The target was a Cupin 2 conserved barrel domain-containing protein from Chloroflexota.

Target sequence: MPKIEYSTRLAYPPTDTRRIDPVESSPDNYKVLLENEHVRMLEMIVPAGGSDNKHSHPDETVYFITGGKTSIVDENGDTMEAELPGGATKWHPAWTHQVTNTGDTEIRAFIVDSKK

Starting minibinder sequence: SIKEALKAFIEVLLSGDLSEETYKAMEEVLARQFKAEGISFEDVSDLSPEEKKEYYKKLLKELE

Folding the sequences together gives this model.
Amino acid sequence: MPKIEYSTRLAYPPTDTRRIDPVESSPDNYKVLLENEHVRMLEMIVPAGGSDNKHSHPDETVYFITGGKTSIVDENGDTMEAELPGGATKWHPAWTHQVTNTGDTEIRAFIVDSKK
Amino acid sequence: SIKEALKAFIEVLLSGDLSEETYKAMEEVLARQFKAEGISFEDVSDLSPEEKKEYYKKLLKELE
């Protein structure tokens, strides 16, 4: 029985010490739809021209309802730009980032965060 | 896993806590994901609320 660092929690690598809960850092953009022993499901909404705040996800799958143009800054300060059509599904390993909606339409998605 | 994600979507649909707009969006995502996995998904547009509940409970059971 592990009793030191082992816990049931979101699926982050054991060495990842930076975890910023999106619901806490960006409550206007993320809310929990469901949480069970396997996943946490969020709804994400970023208004046109708006931004969330820096936050972390474990291994995640994002199911876009509406797509759009984004600029994403990761924890290293590197910027990525992406344009996604509505209905896209994207998987990403655990990361910390900040998202800006650089388009003129609302971006809305469901996010499934993995648990261990 | 994809199975756990699908189960989570169905559990949320059964919860009764969603706005009509969000509920419809989630049904669309669920249908899309079943199609992508090659799993049969009934057209629910003709079903009453109670028939939908029974169908979603059946799907949840099939996923275990």

All structures and binding effects were computed with a model rather than measured.

The first mutant changed the binder's Glu4 to Arg and Phe9 to Arg, and predicted target engagement fell far below that of the starting design. In helix 1, Glu4 had rested against target His38, and Phe9 against target Met41, Tyr63, Phe110 and Val112. The mutant could not be placed reliably. Putting a charge into that hydrophobic patch was the likelier problem, though neither replacement was tested alone.

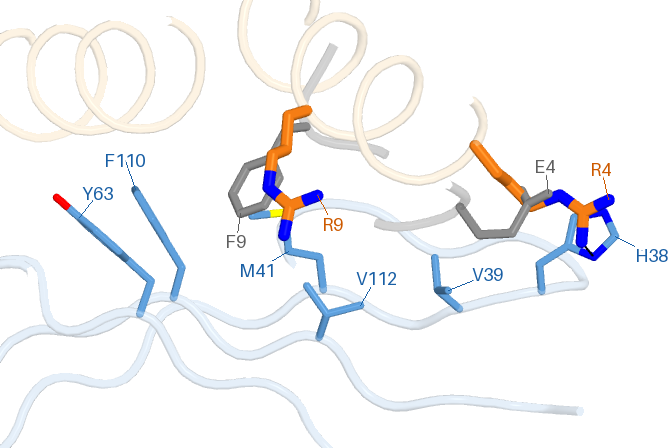
Binder Glu4 to Arg and Phe9 to Arg, with old side chains gray, new ones orange, and target residues including His38, Tyr63 and Phe110 blue. The close-ups each come from a single predicted structure, whose polar contacts are dashed; the discussion ignores those that don't recur across predictions.

After Glu4 to Ile, the modelled interface was more stable. Isoleucine lay against target His38, as glutamate had, while binder Ala5 lost its packing against target Val112. A nonpolar side chain may have covered the histidine ring at a lower cost in shedding water. This mutant became the current lead.

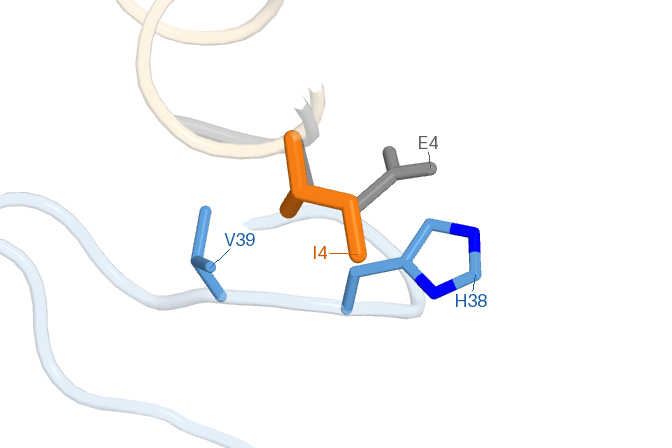
Binder Glu4 to Ile beside target His38 and Val39.

Next came Thr22 to Pro, and predicted affinity worsened sharply against the current lead. This helix 2 threonine had hydrogen-bonded to target Arg108 and leaned on target Phe110, whereas proline only grazed target Glu43 and Phe110. Proline lacks both the hydroxyl and the backbone NH, so it probably strained the helix as well as removing the bond.

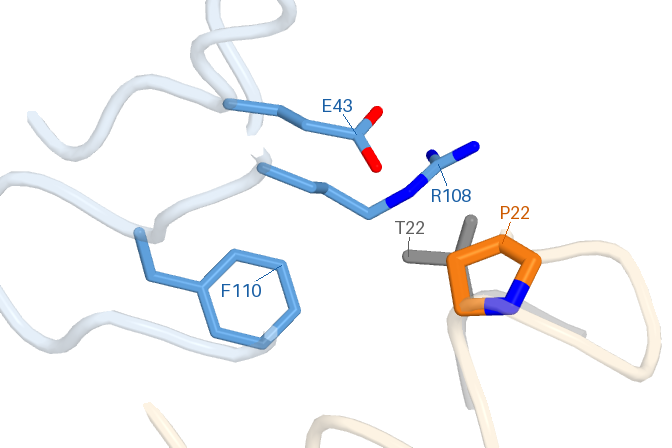
Binder Thr22 to Pro with target Glu43, Arg108 and Phe110.

Swapped into the current lead, Glu21 to Arg and Gln33 to Glu boosted predicted binding. Glu21 had formed a salt bridge with target Arg108. The new arginine paired with target Glu106 instead, and lay along Arg108 despite their like charges. Glu33, similar in shape to glutamine, kept the packing with target Tyr63 and the hydrogen bond to target Thr89. The new salt bridge may have helped, but the gain could be assigned only to the pair. Both were carried forward.

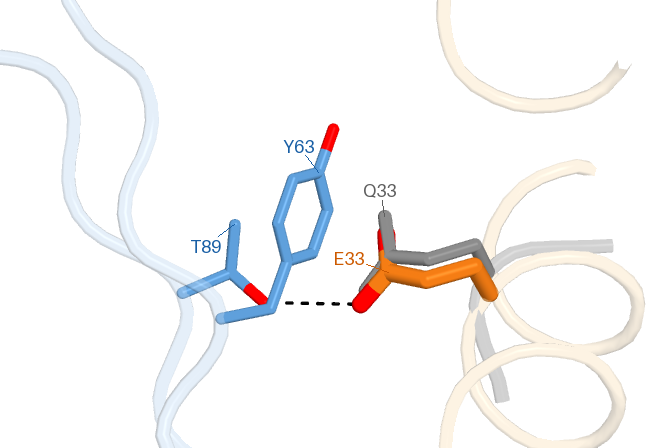
Binder Gln33 to Glu with target Tyr63 and Thr89.

Glu11 to Trp was expected to weaken the complex greatly. Glu11, originally hydrogen-bonded to target Asn36, only brushed Asn36 and Leu34 in the current lead. Tryptophan settled against target His38 and Val39, and the binder shifted. New contacts formed with target Thr61 and Val112, but binder Ile4 lost target His38, and binder Phe9 lost target Met41 and Tyr63. The large ring seemed to find room at the expense of better packing elsewhere.

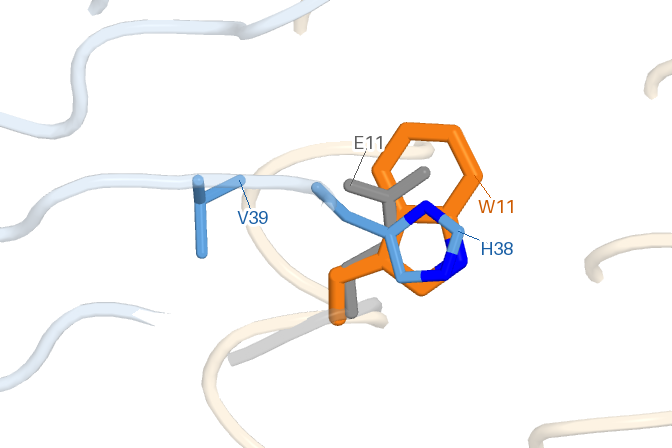
Binder Glu11 to Trp near target His38 and Val39, with the old binder superposed on the new pose.

With Ala8 to Met and Met26 to Trp, predicted engagement was greatly reduced relative to the current lead. Ala8 had sat just within reach of target Leu34, Val39 and Met41, and Met26 had pressed on target Phe110. No dependable binding arrangement emerged. Both side chains grew, so crowding was a reasonable explanation.

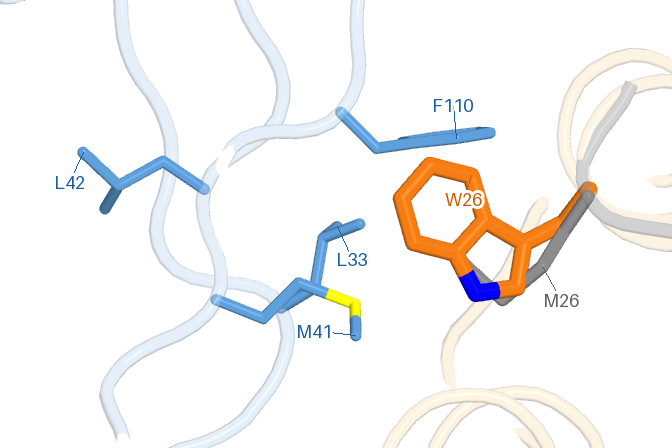
Binder Met26 to Trp, overlaid on the earlier pose, with target Leu33, Met41 and Phe110.

The modelled interface after Ala8 to Val and Glu11 to Tyr was far less stable. Both original residues had made only glancing contacts around target Leu34, and the mutant's position was uncertain. Light contact need not mean spare room: the added bulk may not have fitted, and valine also favors a helix less than alanine does.

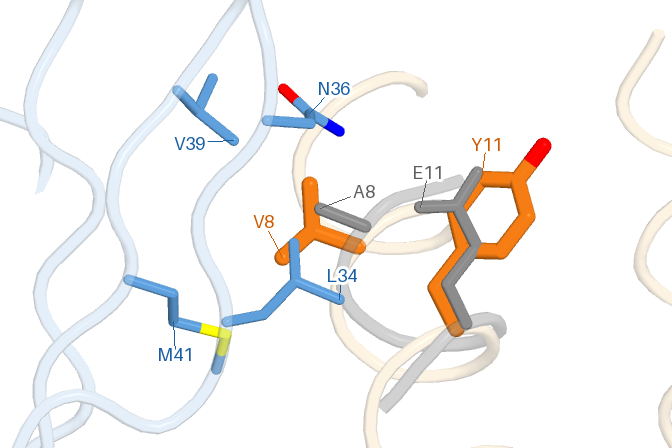
Binder Ala8 to Val and Glu11 to Tyr with target Leu34, Asn36, Val39 and Met41.

For Glu11 to Val with Val12 to Ala, predicted affinity improved. Val11 packed against target Leu34, which glutamate had only skimmed. Ala12 kept the old valine's contact with Leu34 but gave up target Leu33. In effect, the branched side chain moved one position along helix 1, perhaps giving Leu34 a better nonpolar partner, although the separate contributions were unknown. Both replacements joined the current lead.

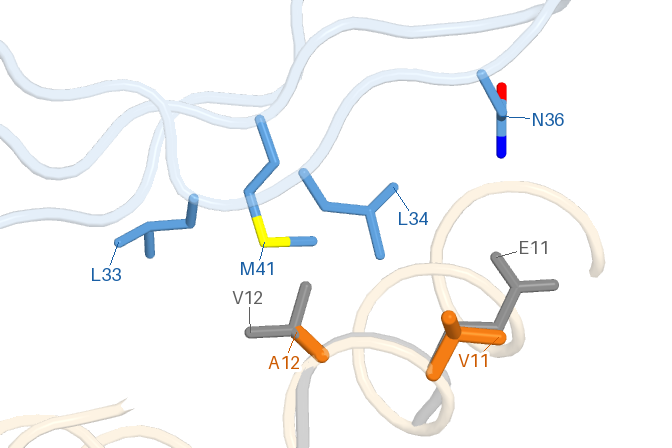
Binder Glu11 to Val and Val12 to Ala with target Leu33, Leu34 and Asn36.

Introduced into this new lead, Arg21 to Leu and Glu33 to Lys severely impaired predicted binding. The model found no convincing placement. Leucine could not reproduce the salt bridge from Arg21 to target Glu106, and lysine reversed the charge of a residue that had fitted against target Tyr63 and Thr89. Either could have been responsible.

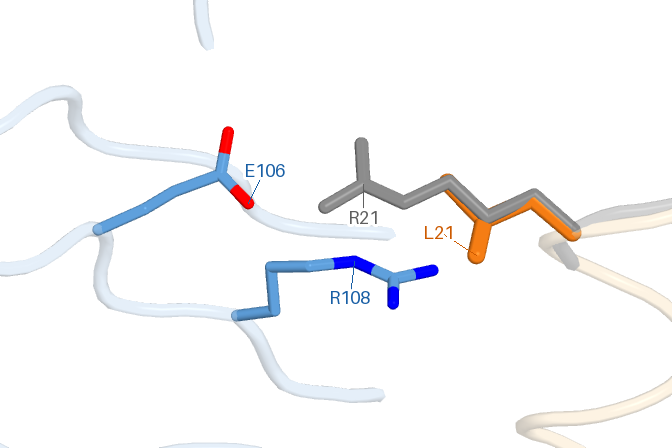
Binder Arg21 to Leu, overlaid on the earlier pose, with target Glu106 and Arg108.

Leu18 to Ser with Thr22 to Ala was expected to leave the complex much weaker. Leu18, in a binder loop, had lightly touched target Leu33. Thr22 by now hydrogen-bonded to target Glu43 and packed against it and Phe110. The mutant had no reliable pose, possibly because alanine removed that bond while both replacements stripped away nonpolar surface.

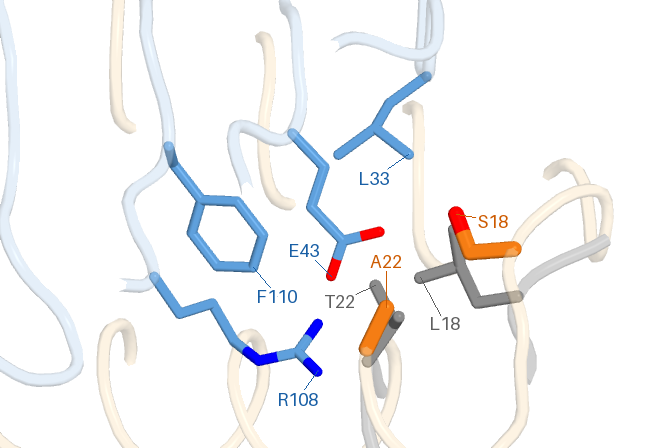
Binder Leu18 to Ser and Thr22 to Ala with target Leu33, Glu43 and Phe110.

The effect of Phe9 to Met and Val29 to Ile was a large drop in predicted engagement. Phe9 and Val29 had converged from the two helices on target Tyr63 and Phe110, and the mutant could not be positioned with confidence. Both new residues were hydrophobic, which suggested that this patch needed a particular shape as well as nonpolar chemistry.

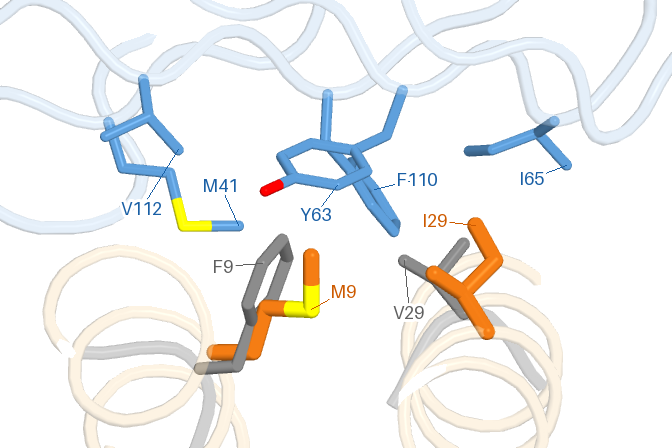
Binder Phe9 to Met and Val29 to Ile with target Tyr63, Ile65 and Phe110.

After Ala8 to Leu and Arg21 to Gly, the computed interface was much less stable. The binder moved, and Leu8 reached target Met41, Tyr63 and Phe110, while binder Phe9 lost target Met41 and Val112 and binder Ile4 left target His38. Glycine gave up the salt bridge to target Glu106 and may have loosened helix 2. Fresh packing on target Phe110 and a backbone hydrogen bond between binder Asp17 and target Lys31 apparently did not compensate.

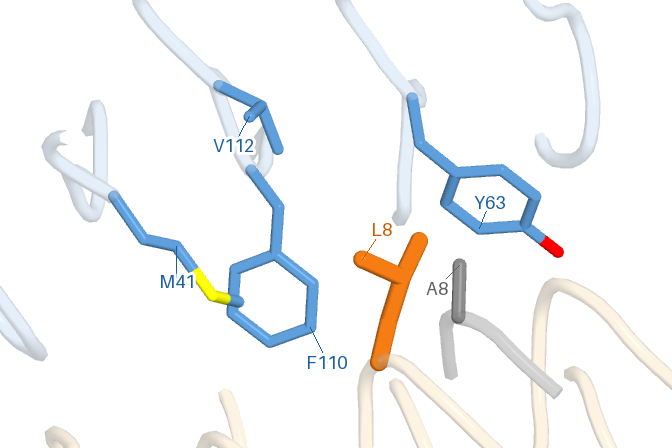
Binder Ala8 to Leu near target Met41, Tyr63 and Phe110, with the old binder superposed on the new pose.

Another mutant combined Ala5 to Ser with Phe9 to His, and predicted affinity fell steeply. Ala5 had been in faint contact with target Tyr63 and Val112, beside binder Phe9, and no trustworthy arrangement was found afterward. Histidine kept a ring but was smaller and more polar, and serine added a hydroxyl, so the pair probably suited the hydrophobic patch poorly.

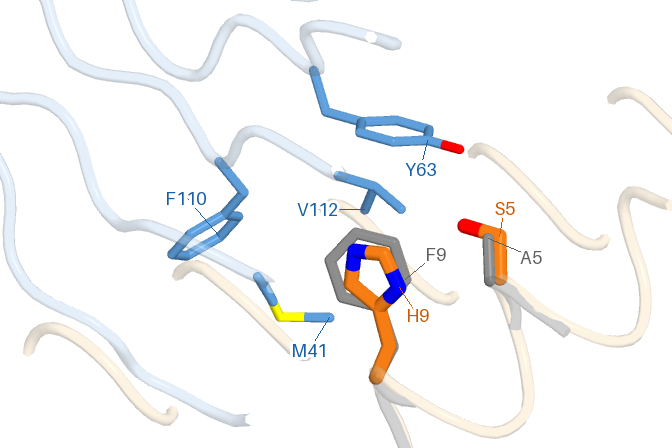
Binder Ala5 to Ser and Phe9 to His, overlaid on the earlier pose, with target Met41, Tyr63, Phe110 and Val112.

Placed in the current lead, Leu18 to Phe and Met26 to Gln strongly impaired predicted binding. The binding mode became uncertain. Glutamine put an amide where methionine had covered target Phe110, while phenylalanine enlarged a loop residue that had scarcely met target Leu33. Misplaced polarity, added bulk or both may have mattered.

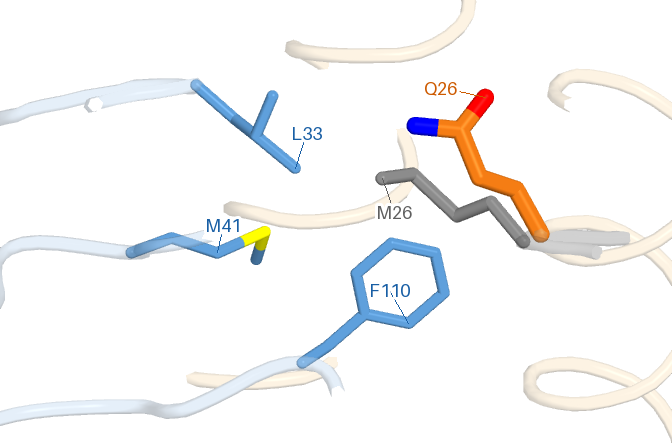
Binder Met26 to Gln, overlaid on the earlier pose, with target Leu33, Met41 and Phe110.

Phe9 to Met with Ala25 to Leu was expected to weaken the complex substantially. Met9 kept target Tyr63 and Phe110 but lost Met41 and Val112, while Leu25 met target Ile65 and Phe110 as alanine had. Despite new packing elsewhere, binder Ile4 left target His38, and binder Arg21 lost target Glu106 and Arg108. Methionine may have filled the ring's space poorly, and leucine may have crowded the interface.

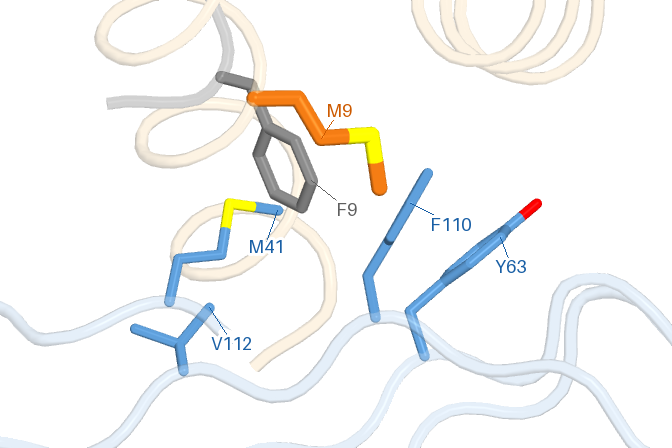
Binder Phe9 to Met with target Met41, Tyr63, Phe110 and Val112.

With Leu18 to Met and Thr22 to Gln, predicted engagement was far below that of the current lead. There was no secure pose from which to read new contacts. Glutamine can form hydrogen bonds, but may have been too long for threonine's place against target Glu43 and Phe110. The role of the loop replacement remained unresolved.

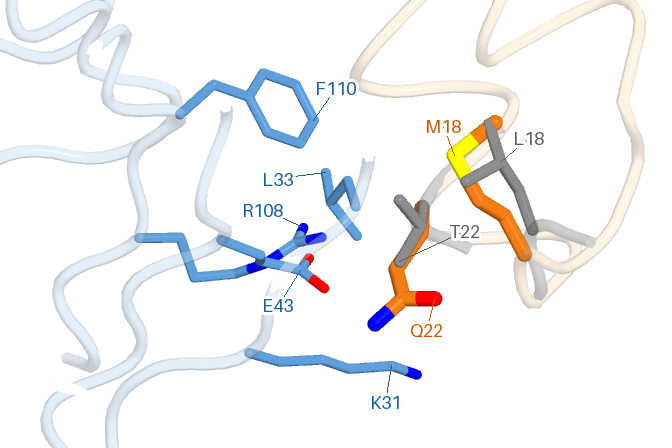
Binder Leu18 to Met and Thr22 to Gln, overlaid on the earlier pose, with target Leu33, Glu43 and Phe110.

The modelled interface after Arg21 to Glu and Glu33 to Pro was far less stable. Glu21 regained its salt bridge with target Arg108 in place of arginine's with target Glu106. Pro33 made no lasting contact, giving up target Tyr63 and Thr89, and may also have distorted helix 2.

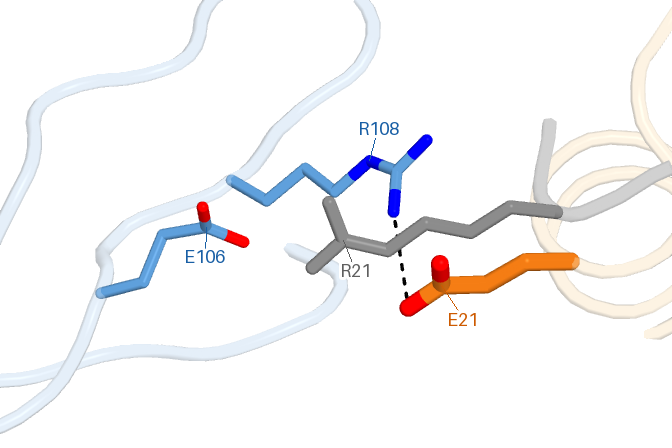
Binder Arg21 to Glu with target Glu106 and Arg108.

For Phe9 to Leu with Arg32 to His, predicted affinity worsened greatly, and no reliable placement emerged. Arg32 had hydrogen-bonded to target Thr89 and the backbone of target Phe64 and Gly87. Histidine was probably too short to rebuild that network, and leucine lacked phenylalanine's broad, flat face.

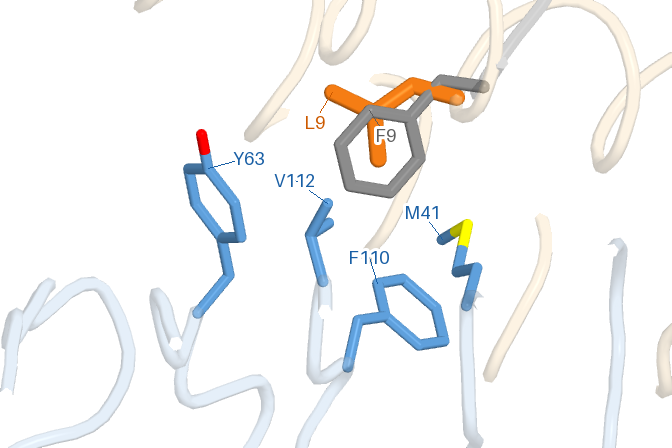
Binder Phe9 to Leu with target Met41, Tyr63, Phe110 and Val112.

Swapped into the current lead, Glu33 to Tyr severely impaired predicted binding. The pose became uncertain. A rigid ring probably could not both lie against target Tyr63 and hydrogen-bond to target Thr89, as the slimmer glutamate and glutamine had.

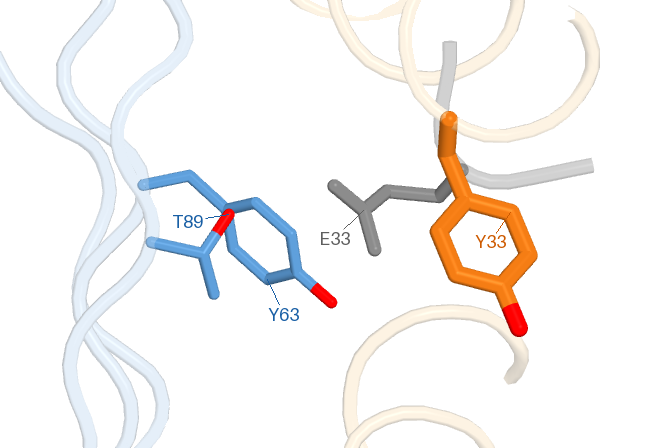
Binder Glu33 to Tyr with target Tyr63 and Thr89.

The best design carried Glu4 to Ile, Glu11 to Val, Val12 to Ala, Glu21 to Arg and Gln33 to Glu. It had a confidently modelled interface and was predicted to bind far better than the starting design.

Final sequence: SIKIALKAFIVALLSGDLSERTYKAMEEVLAREFKAEGISFEDVSDLSPEEKKEYYKKLLKELE

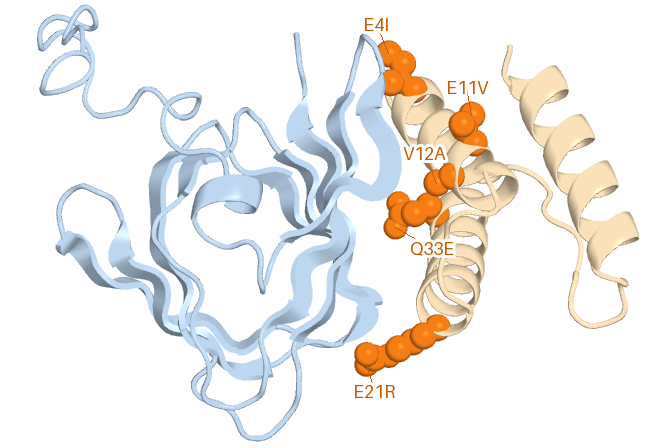
The final complex, with the target pale blue, the binder pale orange, and side chains that differ from the start as orange spheres.

The predictions favored a closely fitted nonpolar core around target Tyr63 and Phe110, built from the binder's aromatic Phe9, small Ala25, Met26 and Val29. Beside it, they favored binder Ile4 against target His38, and compact Val11 and Ala12 against target Leu34. The preferred polar contacts ran from binder Arg21 to target Glu106, Thr22 to target Glu43, Arg32 to the target backbone, and both Arg32 and Glu33 to target Thr89. Single replacements argued against proline at binder position 22 and large rings at 11 or 33. Paired replacements suggested, less directly, that it was best to avoid replacing Phe9, enlarging Ala8 or shortening Arg32.